Scientist: How does a small helical binder grip a surface where greasy side chains lie among charged and polar ones? Covering the former sheds water favorably, but burying the latter without partners carries a cost. The target is an imelysin family protein from Mesorhizobium.

Target sequence: MGKAGRFAAQWASPGPDNPLYRDGSEAVTELMGAFINGLELVRDQRLKSFFGASPDEDKPKQAIYWRSGLTGAALAANLDGMNRLFQASNLGDALPKDERWIADSIEIQLVNGVAAAREASGPATEVLADSKRRAALEHFQLITSSLSNLFGTRLSGAFGLTAGFSSLDGD

Starting binder, 85 residues: NDFVESLQKDIEELAEKVMEEMAEKGLIEDDDDVEEFLKKAKKEVKKEIKKNSKYRKLAEKYGDYFIEQVAQTAYEIWRERKAKQ

Modelled complex:
């Protein structure tokens, strides 16, 4: 719906002028929540609304932009926005040296997810009927699950945050 | 779900094998950055896929996505083990 998106959108424009960055510890906690909630929105509301566990369960007319062929582009834009926010946050630089690989993994998976979503191009009915494009969405789903673990467990753990961020992503 | 968990387990299984093979072959350099590691790992993933029909089927279905995710997971395993030393 819009409530998690409104919170995440406020964090999607981070920078020295964003008031949520003025308090480092609270800003990190809120930013982490924005990433985790944003991934849940993408996975659980924007992907799973139309993408079933098997082709028999697909609901192509539930996809955002299903007629115009922009469903994959919308999913890609969601992860691309998260990548821009993650880079602007400088959270990777705040990690201890031996934990900075978590940031490397997050960036790589965001890039991979954008690419997978872009490969799922075309109207949702055609994407879901094409085995390669449907496999790209399966890959995208796997990537969002990996990202939920990377943010919710690994990155959050590195900053000492509570387990409340590692919700229903299958960890 | 079941799909994500099953695919993740297959990826983790192969990634552990690939990381161990790379270590045994002396292919892992402590100063490798993530891109250098992933380049080496993808080559080893392709070799391991040829040895096992289950992984060949996964690679046929998902193509480079499967290889990419196995290599990425091998990197994570390596970094976790290195951080504990």
């Amino acid at each position: 719906m819009g409530k998690a998106g409104r919170f995440a959108a406020q964090w999607a424009s981070p920078g020295p002028d964003n008031p949520l960055y003025r308090d480092g510890s609270e800003a990190v906690t809120e930013l982490m929540g924005a990433f985790i909630n944003g991934l849940e929105l993408v996975r659980d509301q924007r992907l799973k609304s139309f993408f079933g566990a098997s082709p028999d369960e697909d609901k192509p007319k539930q996809a955002i932009y299903w007629r115009s062929g922009l469903t994959g582009a919308a999913l890609a834009a969601n992860l691309d926005g998260m990548n821009r926010l993650f880079q602007a946050s400088n959270l990777g630089d705040a990690l201890p040296k031996d934990e900075r690989w978590i940031a490397d993994s997050i960036e790589i998976q965001l890039v991979n997810g954008v690419a997978a979503a872009r490969e799922a191009s075309g109207p949702a009915t055609e994407v879901l009927a094409d085995s390669k494009r449907r496999a790209a969405l399966e890959h995208f789903q796997l990537i969002t699950s990996s990202l939920s673990n990377l943010f919710g467990t690994r990155l959050s753990g590195a900053f000492g945050l509570t387990a409340g961020f590692s919700s229903l992503d299958g960890d | 779900n079941d799909f994500v968990e099953s695919l993740q387990k297959d990826i983790e299984e192969l990634a552990e094998k690939v990381m161990e093979e790379m270590a045994e072959k002396g292919l892992i350099e402590d100063d490798d950055d993530v891109e250098e590691f992933l380049k080496k790992a993808k080559k080893e993933v392709k070799k391991e896929i040829k040895k096992n029909s289950k992984y060949r089927k996964l690679a046929e279905k998902y193509g480079d996505y499967f290889i990419e995710q196995v290599a990425q997971t091998a990197y994570e395993i390596w970094r976790e083990r290195k951080a504990k030393q």

Colleague: The site is largely helical, with the target's Trp101, Ile108 and Leu142 among polar residues such as Gln109, Glu138 and Arg154. The binder meets it mainly through its first and fourth helices. All structures and binding effects here come from computation, not from experiment.

Scientist: Each mutant is compared with the reference, the best design so far. What does isoleucine in place of Gln69, in the binder's fourth helix, do?

Colleague: The modelled interface deteriorates sharply. Glutamine hydrogen-bonds to the target's Gln109 and His139 and rests against Leu142. Isoleucine cannot make those bonds, but the mutant has no reliable predicted placement, so the exact cause is uncertain.

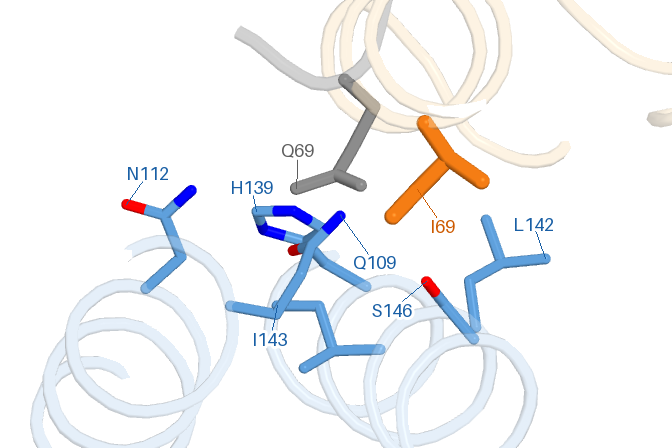
Isoleucine in place of Gln69 near the target's Gln109, His139 and Leu142, with the old side chain gray, the new one orange and target residues blue. Only one of the repeated predictions is pictured each time, with dashes for its possible hydrogen bonds; the text goes by what most predictions agree on, which may be fewer bonds.

Scientist: What about proline in place of Glu80, late in the same helix?

Colleague: It is predicted to weaken binding. Both residues touch the target's Trp101, but proline gives up the salt bridge to Arg154, although the binder's Gln72 gains contact with Ile108. Losing a polar partner for the arginine may matter, as may proline's tendency to disrupt helices.

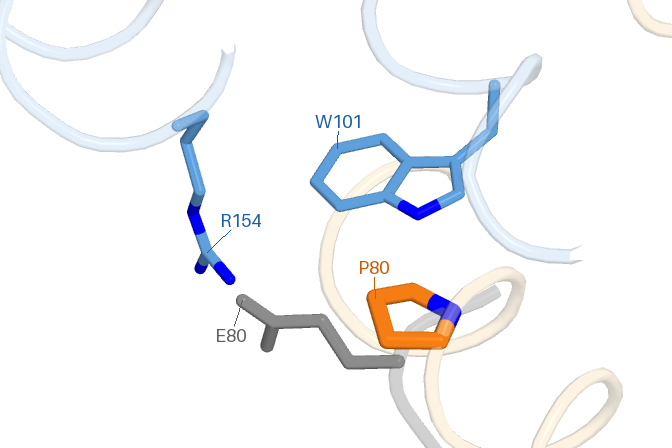
Proline in place of Glu80, beside the target's Trp101 and Arg154.

Scientist: And glycine in place of the binder's neighboring Arg79?

Colleague: The modelled interface improves, and this mutant becomes the reference. Arginine lies against the target's Trp101, whereas glycine hydrogen-bonds to it through the backbone. The binder's Val34 and Tyr75 also gain contact with the target's Asp104, Tyr75 with a hydrogen bond. Removing the long side chain plausibly lets the helix settle closer.

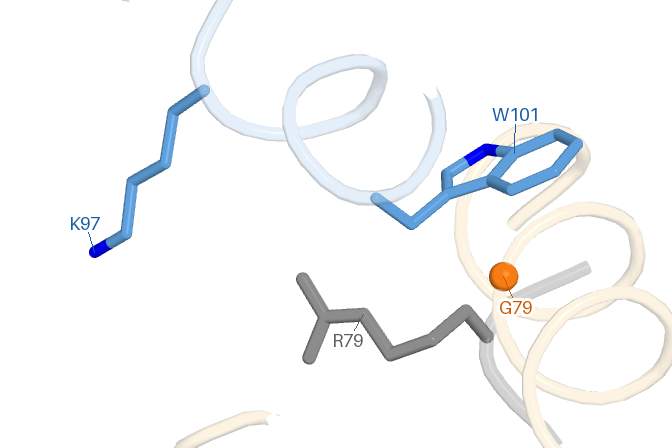
Glycine in place of Arg79, with the target's Lys97 and Trp101.

Scientist: How does alanine in place of Lys61, in the binder's third helix, fare?

Colleague: Predicted binding is reduced. Lysine only grazes the target's Glu138, and alanine only grazes Ala135. Such faint contacts do not explain the loss.

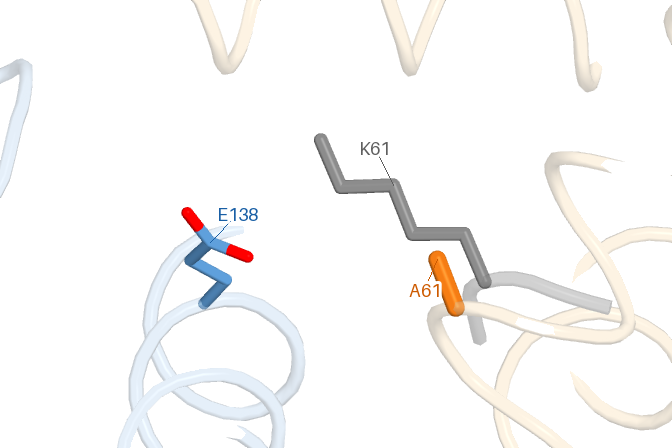
Alanine in place of Lys61, near the target's Glu138.

Scientist: Suppose the binder has histidine in place of Gln69.

Colleague: That is predicted to weaken binding. Histidine touches the target's Leu142 and Ile143 and hydrogen-bonds to Ser146, but glutamine's bonds to Gln109 and His139 disappear. The binder's Gln72 also switches its hydrogen bond from Ser105 to Gln109. The rearranged network seems a poorer fit, so polarity alone is not enough here.

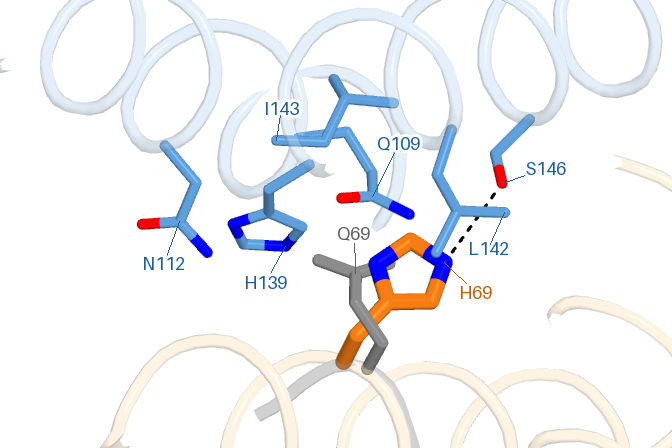
Histidine in place of Gln69, among the target's Gln109, His139, Leu142, Ile143 and Ser146.

Scientist: Take three binder mutations together: isoleucine in place of Asn1, phenylalanine in place of Gln69 and threonine in place of Gln72.

Colleague: Predicted binding is essentially unchanged, so the reference stays. The binder's first residue loses its contact with the target's Ala53. Phenylalanine trades glutamine's hydrogen bonds for a broad contact with Gln109, Leu142, Ile143 and Ser146, while threonine drops the bond to Ser105 and meets Ile108. The binder's Glu76 now bonds to Ser105, and Gly79 loses its bond to Trp101. Added packing may offset lost bonds, but the individual effects cannot be separated.

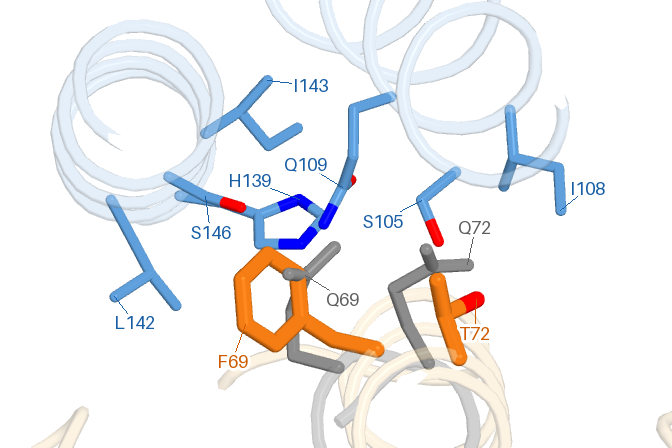
Phenylalanine in place of Gln69 and threonine in place of Gln72, with target residues including Ser105, Ile108, Gln109 and Leu142.

Scientist: What happens with histidine in place of Glu76, in the binder's fourth helix?

Colleague: The modelled interface deteriorates badly. Yet histidine keeps glutamate's contact with the target's Trp101, reaches Leu150 and hydrogen-bonds to Ser105. The contacts do not account for this result, and they show why a longer set of contacts need not mean a better design.

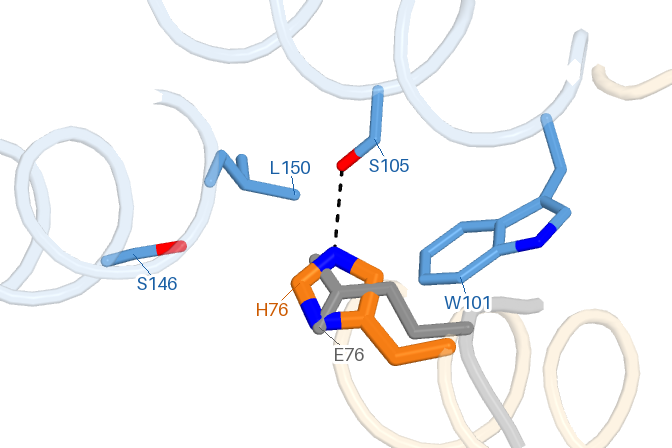
Histidine in place of Glu76, near the target's Trp101, Ser105 and Leu150.

Scientist: And leucine in place of Tyr65, early in that helix?

Colleague: Predicted binding is improved, making this the new reference. Tyrosine sits against the target's Ala136 and His139; leucine keeps His139 and turns to Ala116. The binder's Val4, Lys61 and Tyr62 gain contacts with Leu142, Ala135 and His139, respectively, although Gln69 loses its hydrogen bond to His139. A smaller hydrophobic side chain probably suits this alanine-lined patch and lets neighboring residues approach.

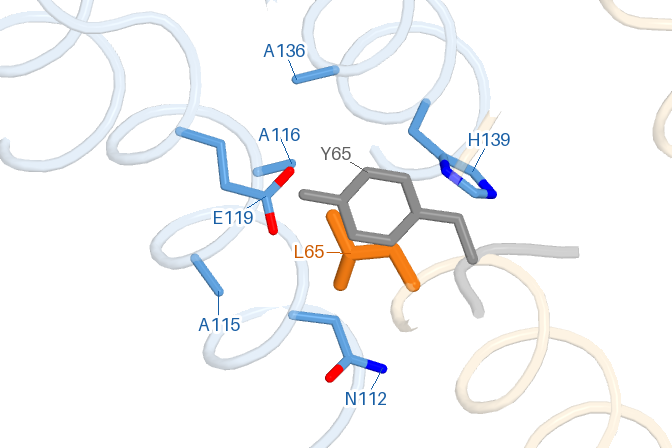
Leucine in place of Tyr65, among the target's Ala116, Ala136 and His139.

Scientist: What of phenylalanine in place of Tyr62, in the binder's third helix?

Colleague: The modelled interface deteriorates. Either ring lies against the target's Ala135, Glu138 and His139, but only tyrosine has the hydroxyl to hydrogen-bond with Glu138. The binder's Gln69 also loses touch with His139. The hydroxyl likely matters because it gives a partly covered carboxylate a partner.

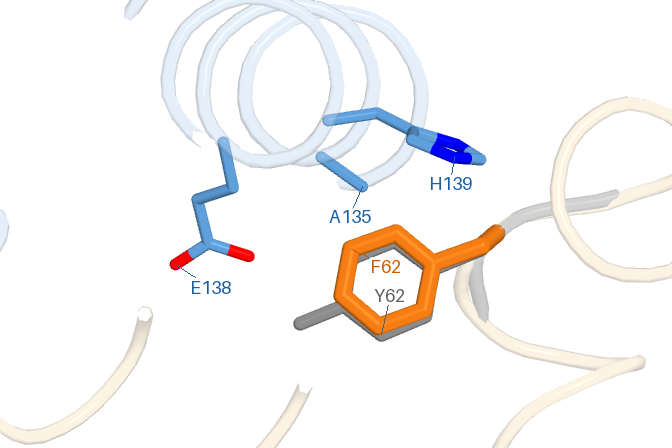
Phenylalanine in place of Tyr62, beside the target's Ala135, Glu138 and His139.

Scientist: Consider proline in place of Phe3 and lysine in place of Gln8, both in the binder's first helix, with arginine in place of Glu68 in the fourth.

Colleague: Together they are predicted to strengthen binding, and all three enter the reference. Proline keeps phenylalanine's contact with the target's Glu138 but gives up Phe51 and Gln141. Lysine rests on Leu142, which glutamine merely brushed. Arginine, like the glutamate before it, hardly reaches the target around Asn112. The binder's Val4 gains Glu138 and Leu7 gains His139, while Gln69 loses Leu142. The first helix may sit better, and proline is usually tolerated at a helix's start, but no single mutation can take the credit.

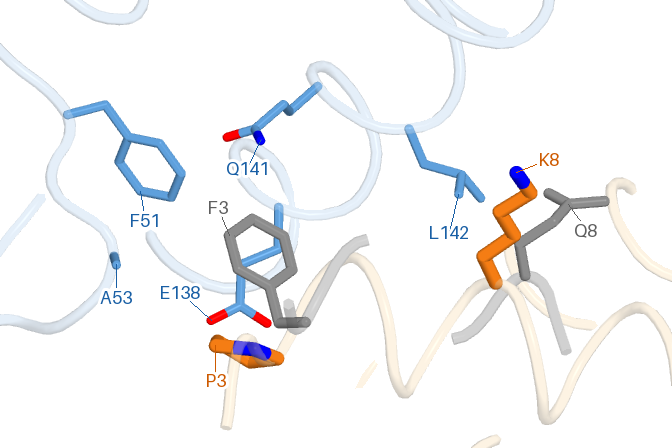
Proline in place of Phe3 and lysine in place of Gln8, with the target's Phe51, Glu138, Gln141 and Leu142.

Scientist: What does serine in place of Ala83 do, near the end of the binder's chain?

Colleague: Predicted binding stays about the same. Alanine skims the target's Asp98 and Trp101, while serine hydrogen-bonds to the Asp98 backbone and to Trp101. At the edge of a site, such bonds may merely replace bonds to water. Alanine remains.

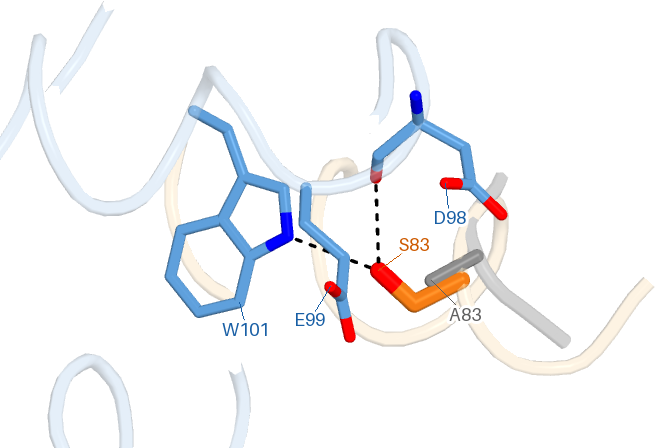
Serine in place of Ala83, near the target's Asp98 and Trp101.

Scientist: And lysine in place of Glu60, in the binder's third helix?

Colleague: The charge reversal leaves predicted binding much as it was, and it is not kept. Both residues hydrogen-bond to the target's Lys132 through their backbone, which presumably makes the side chain unimportant.

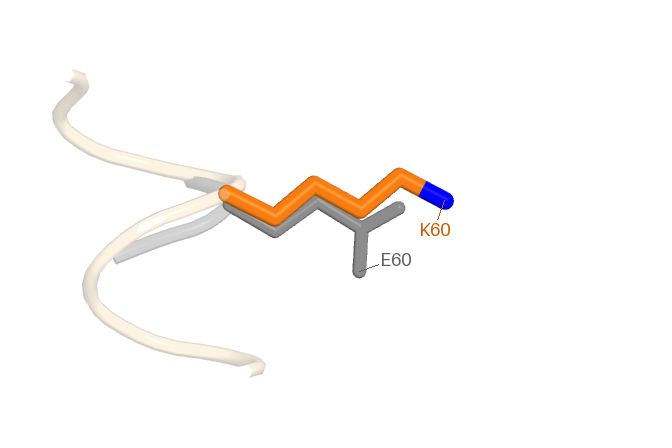
Lysine in place of Glu60, with no target residue near enough to be drawn.

Scientist: How about asparagine in place of Gln69, isoleucine in place of Gln72 and threonine in place of Glu80, all in the binder's fourth helix?

Colleague: The modelled interface is no better or worse overall, and the reference holds. Asparagine still touches the target's His139 but loses Ile143 and the bond to Gln109. Isoleucine keeps contact with Ile108 and Gln109 without bonding to Ser105. Threonine leaves Trp101 and replaces the salt bridge to Arg154 with a hydrogen bond. The binder's Leu65 shifts from Asn112 toward Glu119. In this combination, at least, neither glutamine nor the salt bridge appears indispensable.

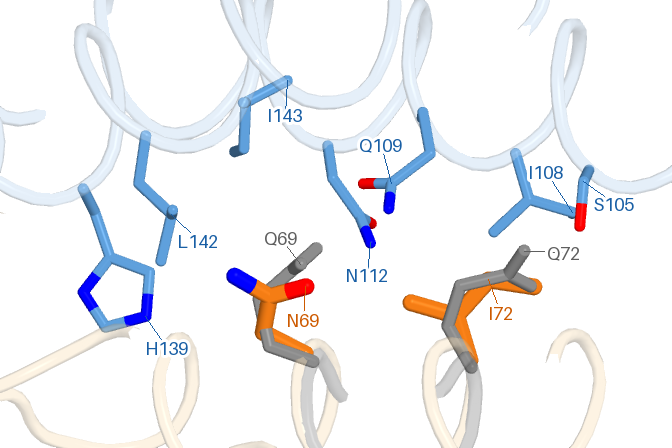
Asparagine in place of Gln69 and isoleucine in place of Gln72, with the target's Ser105, Ile108, Gln109 and His139.

Scientist: What follows from threonine in place of the binder's Lys61?

Colleague: There is no clear change in predicted binding, so lysine stays. In the current reference it touches the target's Ala135 and forms a salt bridge with Glu138, whereas threonine only brushes Lys132 and Ala135. The binder's Lys8 and Tyr62 also lose contact with Leu142 and His139, respectively. The bridge therefore seems to contribute little, and charge alone is unlikely to explain the alanine result on the earlier reference.

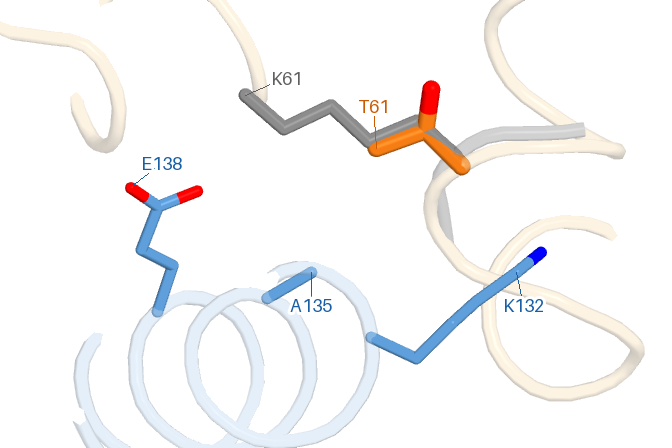
Threonine in place of Lys61, near the target's Lys132, Ala135 and Glu138.

Scientist: What about glutamate in place of the binder's Ala83?

Colleague: Predicted binding is about level with the reference, which is retained. Where alanine makes only glancing contact, glutamate hydrogen-bonds to the target's Trp101 and forms a salt bridge with Arg154. It also approaches the like-charged Glu99, and the binder's Glu80 loses packing against Arg154. These effects may cancel.

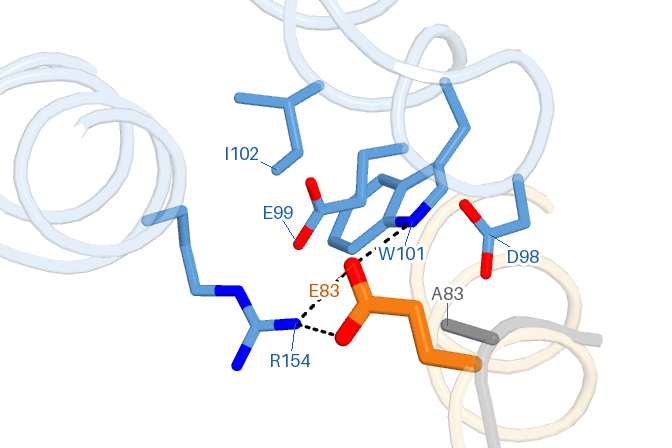
Glutamate in place of Ala83, among the target's Glu99, Trp101 and Arg154.

Scientist: And arginine in place of Ala83?

Colleague: Predicted binding is effectively unchanged here too. Arginine brings its positive charge near the target's Arg154 without an evident penalty. Since serine and both charges are tolerated, this position is probably exposed enough to matter little.

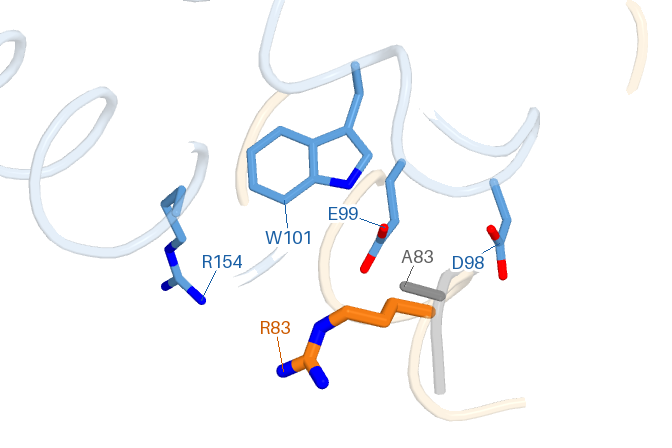
Arginine in place of Ala83, near the target's Asp98, Glu99, Trp101 and Arg154.

Scientist: Which design comes out best overall?

Colleague: The one carrying proline in place of Phe3, lysine in place of Gln8, leucine in place of Tyr65, arginine in place of Glu68 and glycine in place of Arg79. Its modelled interface is confidently placed and greatly improved over the start.

Final sequence: NDPVESLKKDIEELAEKVMEEMAEKGLIEDDDDVEEFLKKAKKEVKKEIKKNSKYRKLAEKYGDLFIRQVAQTAYEIWGERKAKQ

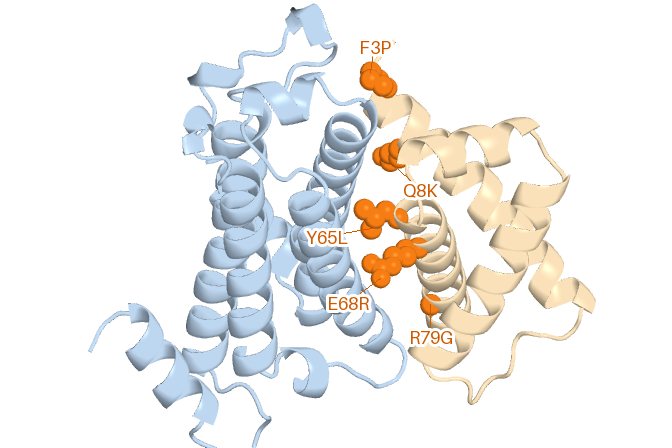
The whole final complex, with the target pale blue, the binder pale orange and side chains that differ from the start as orange spheres.

Scientist: So what does this target want from a binder?

Colleague: The predictions favor compact residues at two binder positions: leucine at 65, against the target's Ala116 and His139, and glycine at 79, with its backbone bonded to Trp101. They also favor tyrosine at 62, offering a hydroxyl to Glu138, and glutamate at 76, beside Trp101. The binder's Val4, Leu7 and Lys8 cover the target's Leu142, Val34 and Leu38 cover Ile108, and Tyr75 bonds to Asp104.

Glutamines at binder positions 69 and 72 and glutamate at 80 supply partners for the target's Gln109, Ser105 and Arg154, though some combined replacements do equally well. The predictions argue against isoleucine or histidine alone at 69, histidine at 76, proline at 80, phenylalanine at 62 and alanine at 61. The changes tried at 60 and 83 bring no predicted gain, even when they add bonds.